Interviewer: The target is a bacterial YkgJ family cysteine cluster protein, with this sequence: MAISKTKRSGPSGANRPAFPSDEKMHPWLRLLLDAYHIVDRGITRALDDERKKGRTLACKKGCSHCCATHKDIPVYPLELLGITWYVTEKFIGPLRETLRQSLEQFTGREACPFLMGGSCAVHTVRPMACRQFNVFGNACDEGEDPYYTRREDVMEPVKKYIDQAFFIMLPFYGVEKESERIKVVETGAFHKMVKELHACNWKSLAVKMKDFEARDSGPVA

The starting design is a 67-residue minibinder: RRRRRERKRRILRLLLLLMDIFGDDDIPASMAAIVRYVARYFDDDDDDYREMIREFMRRIRRRMRRR

Where do they meet?

Designer: The binder's first helix lies against target residues including Leu80, Leu81, Thr84 and Trp85. The following loop reaches the target's Lys195, and the second helix covers its Trp28, Phe172 and Tyr173. All structures and binding effects here are computed predictions, not laboratory measurements.

Interviewer: What does changing the binder's arginine 7 to glutamine and glycine 23 to glutamate do to the interaction?

Designer: It is predicted to loosen it. In the starting binder, Arg7 on the first helix rests against the target's Met25, while Gly23 in the loop has no steady partner. The variant cannot be placed reliably, so contacts don't explain the loss.

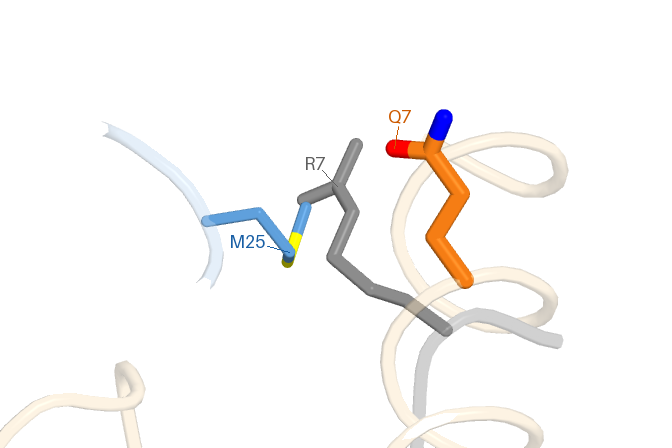
Arginine 7 to glutamine near the target's Met25, with the old side chain gray, the new one orange and target residues blue. In every panel, a dashed line is a polar contact in that particular model; some don't hold up in repeat predictions, and the text doesn't count them.

Interviewer: Will the target be bound less tightly after changing aspartate 20 to glutamate and alanine 29 to valine?

Designer: Yes, less tightly, the prediction says. Asp20 on the binder's first helix only grazes the target's Asn201, Ser204 and Lys208, and Ala29 in the binder's loop makes no lasting contact. The new arrangement is uncertain, leaving the cause open.

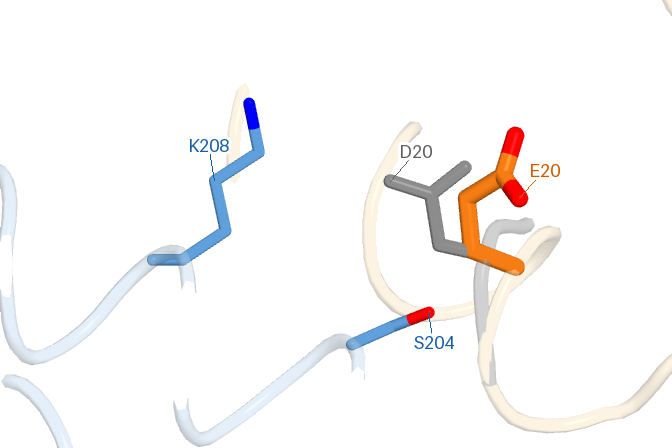
Aspartate 20 to glutamate, beside the target's Ser204 and Lys208.

Interviewer: Imagine changing only leucine 18 and aspartate 20, both to phenylalanine. How would affinity compare?

Designer: Predicted affinity is far lower. Leu18 on the binder's first helix nestles against the target's Leu80 and Leu81. A rigid ring may crowd that patch, but there is no dependable structure, and the substitution at position 20 could also be responsible.

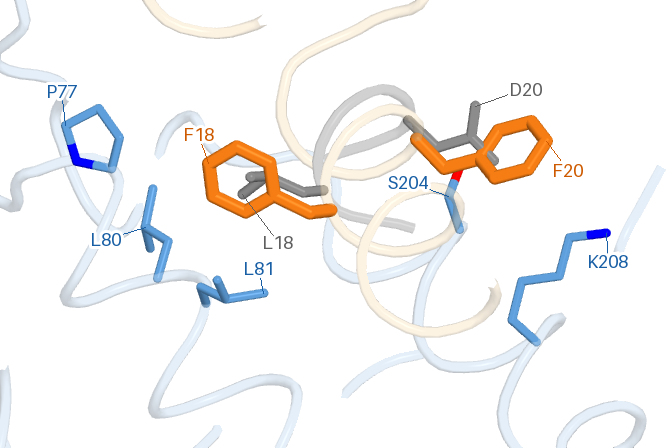
Leucine 18 and aspartate 20 to phenylalanine, with the target's Leu80, Leu81, Ser204 and Lys208.

Interviewer: What is the impact on binding strength of changing leucine 14 and leucine 18 to serine?

Designer: Computed binding strength drops sharply, with no clear placement on the target. These first-helix leucines cover the target's Thr84, Trp85, Leu80 and Leu81. Small, polar serines probably bury too little of that largely hydrophobic surface.

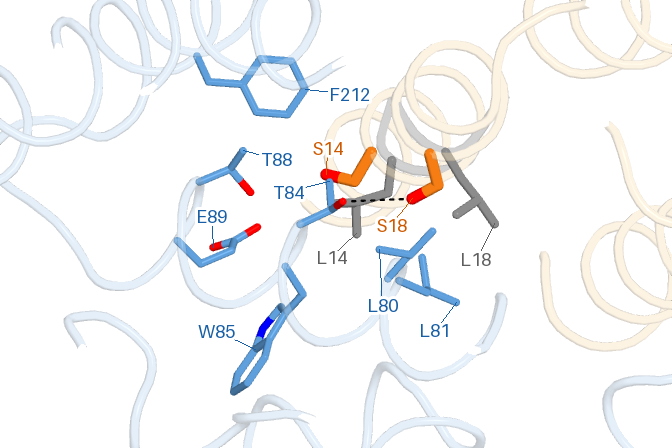
Leucines 14 and 18 to serine, facing the target's Leu80, Leu81, Thr84 and Trp85.

Interviewer: Say what glutamate 6 to aspartate and arginine 40 to glutamate do to the interaction.

Designer: They are predicted to loosen it greatly. The binder's Glu6, on the first helix, has no steady partner, but its Arg40, on the second, forms a salt bridge with the target's Glu176. Reversing that charge could turn attraction into repulsion, though the variant's geometry is uncertain.

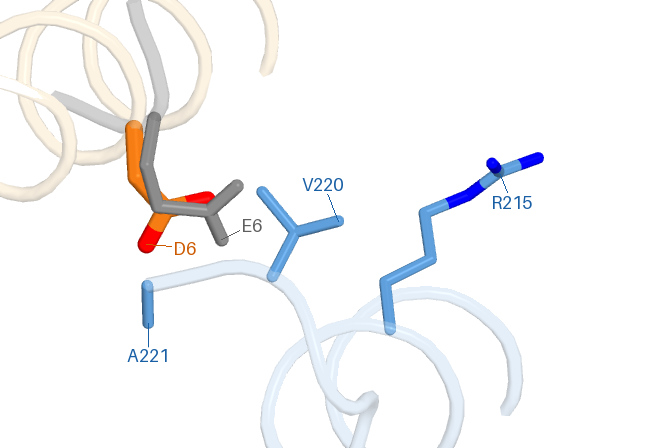
Glutamate 6 to aspartate, with the target's Arg215, Val220 and Ala221.

Interviewer: Is the target held less tightly after changing aspartate 20 to glutamate and isoleucine 34 to leucine?

Designer: Yes, in the prediction. The binder's Glu20 gains a salt bridge with the target's Lys208. On the second helix, however, Ile34 touches the target's Phe172 and Tyr173, and leucine keeps only Phe172. The altered branching may cost more than the bridge and other new contacts repay.

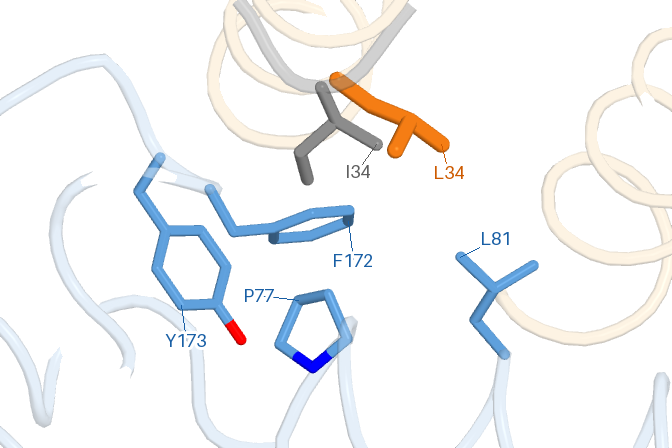
Isoleucine 34 to leucine, near the target's Phe172 and Tyr173.

Interviewer: Picture a variant with aspartate 26 to leucine and arginine 40 to phenylalanine. How does its affinity compare?

Designer: It is expected to be much lower. The binder's Asp26, in the loop, pairs with the target's Lys195, as Arg40 does with the target's Glu176. No reliable structure emerges, but hydrophobic replacements cannot form either salt bridge, a plausible cause.

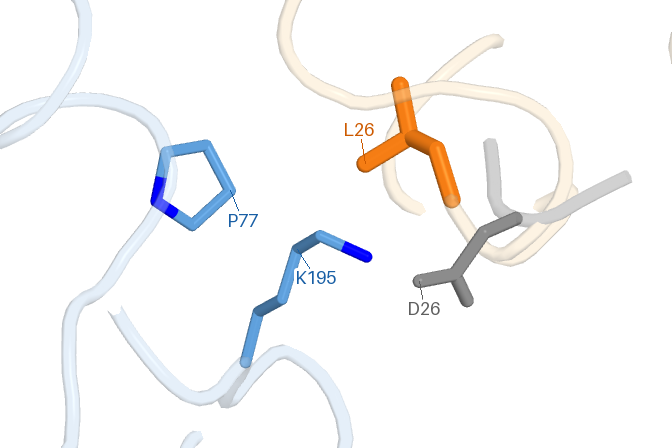
Aspartate 26 to leucine, beside the target's Pro77 and Lys195.

Interviewer: Identify the impact of isoleucine 21 to serine and tyrosine 37 to methionine.

Designer: Predicted binding strength falls steeply. Ile21 on the binder's first helix meets the target's Thr84, Cys200 and Trp202. Tyr37 on its second helix lies among the target's Pro27, Trp28, Leu31, Pro171 and Phe172. Both substitutions probably sacrifice packing, although the new contacts are unresolved.

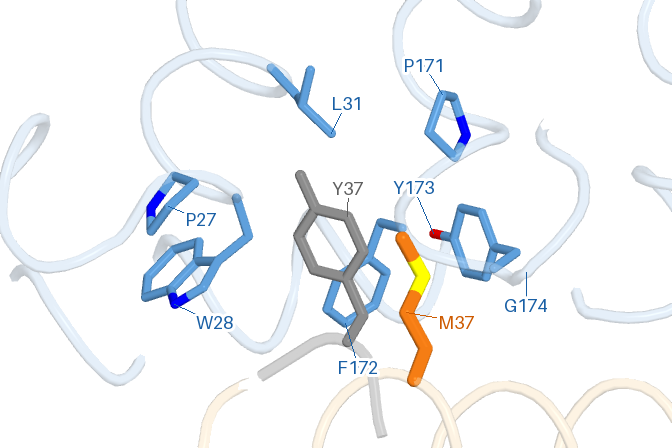
Tyrosine 37 to methionine, among the target's Pro27, Trp28, Leu31, Pro171 and Phe172.

Interviewer: What happens to the interaction with isoleucine 21 to methionine and tyrosine 37 to tryptophan?

Designer: The modelled interaction is much looser, again without a trustworthy placement. Methionine is still hydrophobic and tryptophan still aromatic, which suggests that shape matters at one or both of these sites.

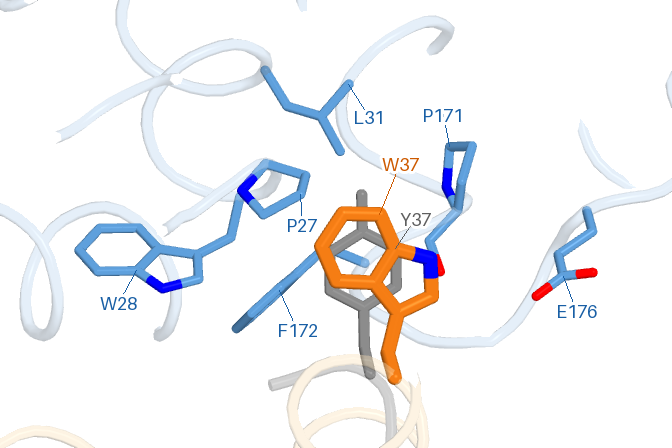
Tyrosine 37 to tryptophan, with the target's Trp28, Pro171 and Phe172.

Interviewer: Will binding be less tight after arginine 10 to tryptophan and leucine 17 to threonine?

Designer: Yes, it is predicted to be. Both are on the first helix. The binder's Trp10 touches the target's Thr88 and Phe212, but trades a salt bridge to the target's Glu89 for a hydrogen bond. Threonine retains leucine's target partners, Thr84, Leu205 and Lys208. The lost charge pair may be the cost, though it isn't isolated.

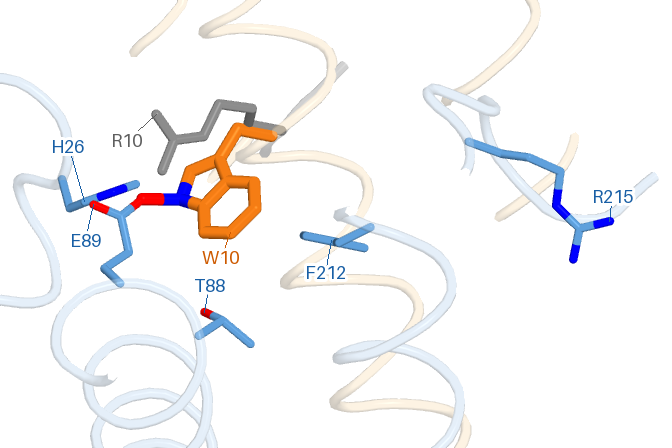
Arginine 10 to tryptophan, near the target's Thr88, Glu89 and Phe212.

Interviewer: Suppose the only differences are leucine 17 to isoleucine and aspartate 20 to glutamate. How does affinity compare?

Designer: Predicted affinity is higher, and this variant replaces the starting design as the running best. The binder's Ile17 keeps the same partners, and its Glu20 merely brushes the target's Asn201 and Ser204. Elsewhere, binder Arg10 gains a salt bridge with target Asp22, and binder Leu16 meets target Lys208. The helix may settle differently, but neither substitution earns sole credit.

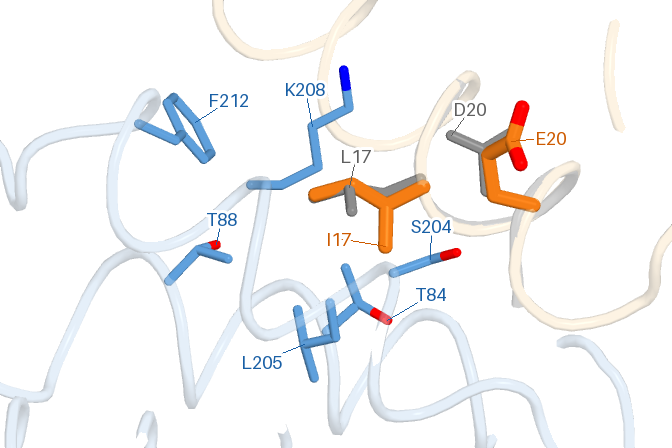
Leucine 17 to isoleucine and aspartate 20 to glutamate, with the target's Thr84, Ser204, Leu205 and Lys208.

Interviewer: How do leucine 16 to phenylalanine and glutamate 20 back to aspartate affect binding strength?

Designer: It decreases in the prediction. On the binder's first helix, Phe16 loses leucine's contact with the target's Lys208, which Asp20 only skims. The bridge to the target's Asp22 also disappears, so undoing those recent gains may explain the decline.

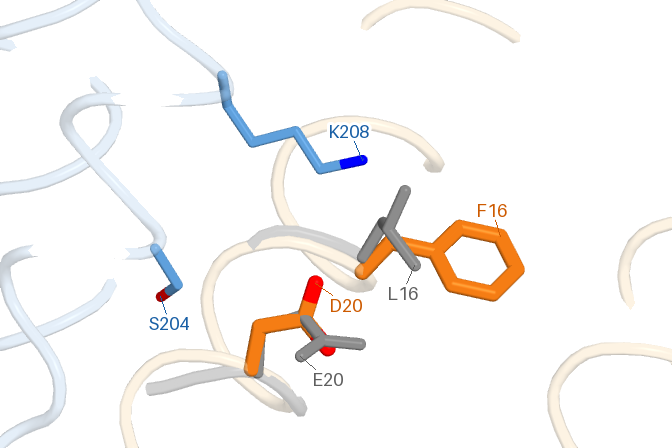
Leucine 16 to phenylalanine and glutamate 20 to aspartate, beside the target's Ser204 and Lys208.

Interviewer: Say what leucine 14 to glutamine and tyrosine 37 to leucine do to the interaction.

Designer: They loosen the predicted interaction severely, leaving the binder's position uncertain. Glutamine would bring a polar amide to the target's Thr84 and Trp85, while leucine removes the ring beside its Trp28 and Phe172. Either could spoil the packing.

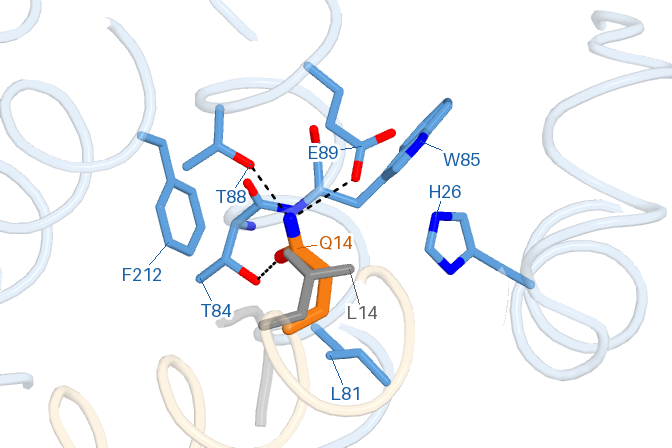
Leucine 14 to glutamine, facing the target's Thr84 and Trp85.

Interviewer: Will the target be bound less tightly after arginine 13 to lysine and phenylalanine 22 to alanine?

Designer: Yes, far less tightly, as modelled. Lysine preserves the first helix's contact with the target's Phe212. In the binder's loop, Phe22 covers the target's Pro77, Leu80 and Lys195, whereas alanine scarcely reaches the latter two. The missing ring is the likelier cause, though contacts also shift elsewhere.

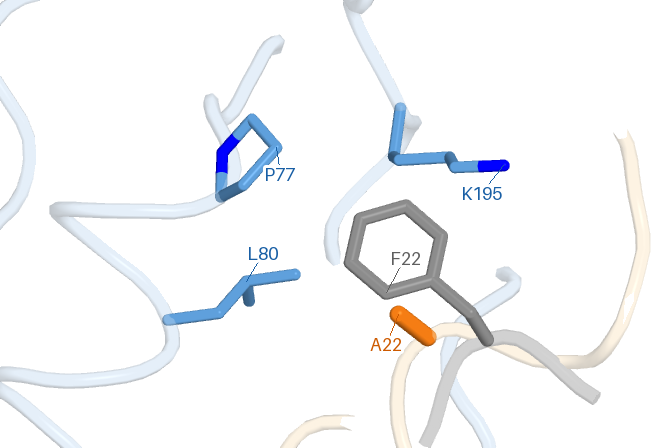
Phenylalanine 22 to alanine, with the target's Pro77, Leu80 and Lys195.

Interviewer: Imagine the running best with phenylalanine 22 to leucine and valine 38 to glutamine. How would affinity compare?

Designer: Computed affinity is lower. The binder's Leu22 still reaches the target's Pro77 and Leu80 and makes a backbone hydrogen bond to its Lys195. On the second helix, Val38 rests against the target's Trp28, which glutamine hardly touches. Thinner hydrophobic packing at either position may be responsible.

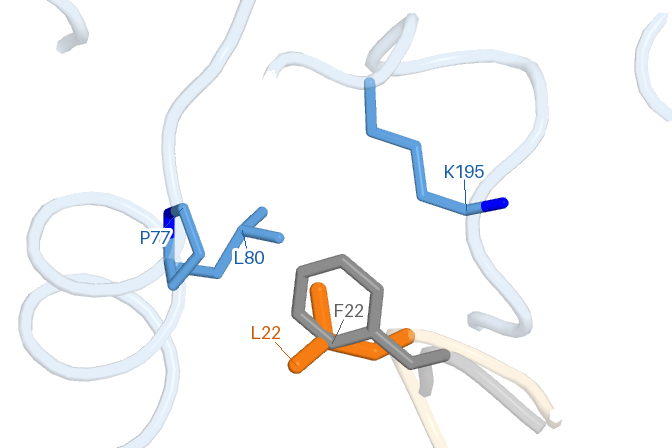
Phenylalanine 22 to leucine, near the target's Pro77, Leu80 and Lys195.

Interviewer: Identify the impact of arginine 7 to glutamine and phenylalanine 42 to tyrosine.

Designer: Predicted binding strength increases, and both substitutions are carried forward. The binder's Gln7 stays against the target's Met25. Phe42, in the loop after the second helix, has no steady partner, but tyrosine leans on Met25 and hydrogen bonds to its backbone. The added hydroxyl plausibly helps, although it never appears alone.

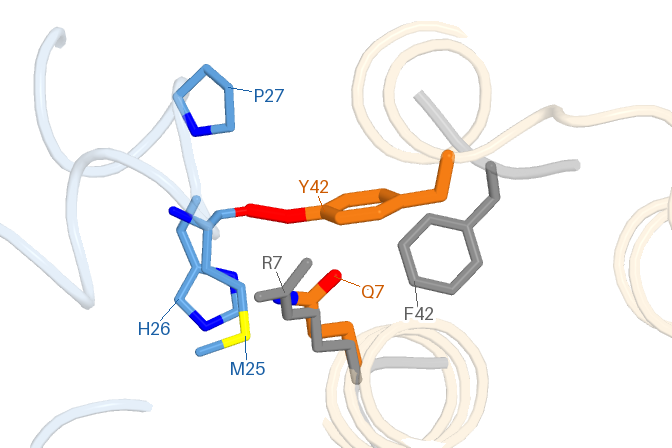
Arginine 7 to glutamine and phenylalanine 42 to tyrosine, with the target's Met25, His26 and Pro27.

Interviewer: What do arginine 10 to glycine and phenylalanine 22 to leucine do to the interaction?

Designer: They are predicted to loosen it greatly. Glycine gives up salt bridges to the target's Asp22 and Glu89 and may destabilize the helix. Leucine here holds the target's Lys195 but loses its Pro77 and Leu80. Both losses could contribute.

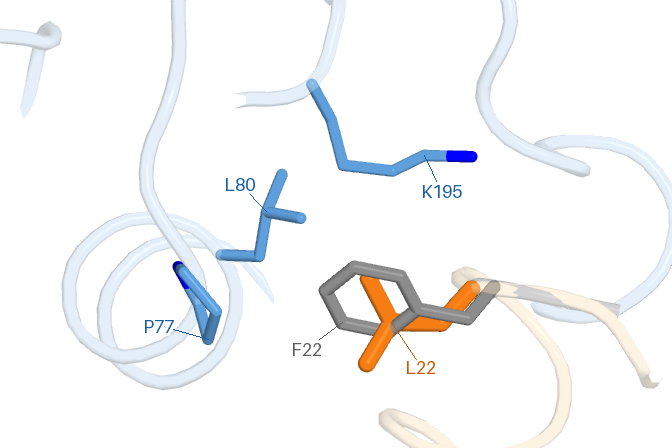
Phenylalanine 22 to leucine, beside the target's Pro77, Leu80 and Lys195.

Interviewer: Will the target be bound less tightly after isoleucine 17 to alanine and glycine 23 to glutamate?

Designer: No, more tightly in the prediction, making this the running best. The binder's Ala17 keeps the target's Lys208 but gives up Thr84 and Leu205, and the new glutamate only grazes the target's Asn201. Binder Pro28 gains target Pro77, while binder Ile21 loses target Trp202. A small repositioning is possible, but the contacts don't clearly explain the gain.

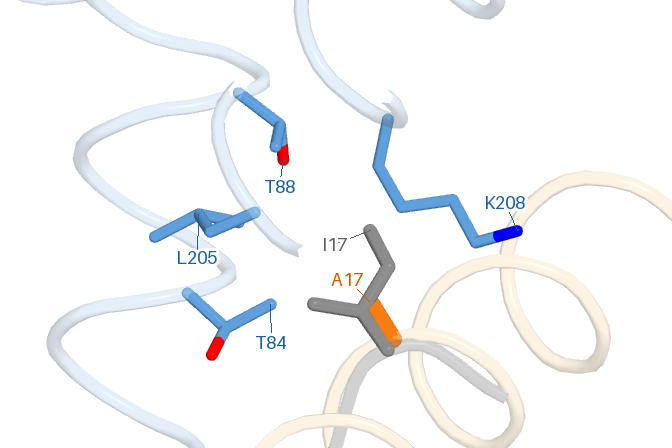
Isoleucine 17 to alanine, with the target's Thr84, Thr88, Leu205 and Lys208.

Interviewer: Which design is best overall?

Designer: That variant, with this sequence: RRRRREQKRRILRLLLALMEIFEDDDIPASMAAIVRYVARYYDDDDDDYREMIREFMRRIRRRMRRR

It carries Gln7, Ala17, Glu20, Glu23 and Tyr42, and is predicted to bind far better than the start, with a confidently modelled interface.

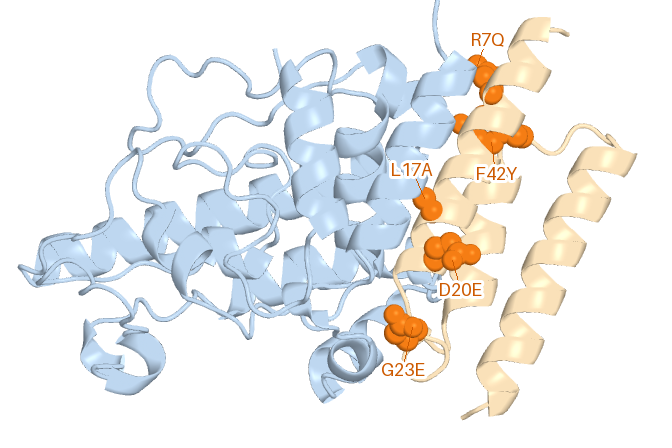
The final complex, with the target pale blue, the binder pale orange and side chains that differ from the start as orange spheres.

Interviewer: What does this target want from a binder?

Designer: The predictions favor well-fitted hydrophobic side chains on the binder: leucines at 14 and 18, isoleucines at 21 and 34, valine at 38, and the rings of Phe22 and Tyr37. Around them, they favor Arg10, Asp26 and Arg40, opposite the target's Glu89, Lys195 and Glu176, plus Tyr42 reaching the target's backbone. Position 17 can be small. The binder's Gln7, Glu20 and Glu23 appear in both gains and losses, so their own value is unclear.

The predictions disfavor making the hydrophobic anchors polar, shrinking or enlarging them, and removing or reversing those paired charges. Because substitutions always come in pairs here, each single-position preference remains an inference.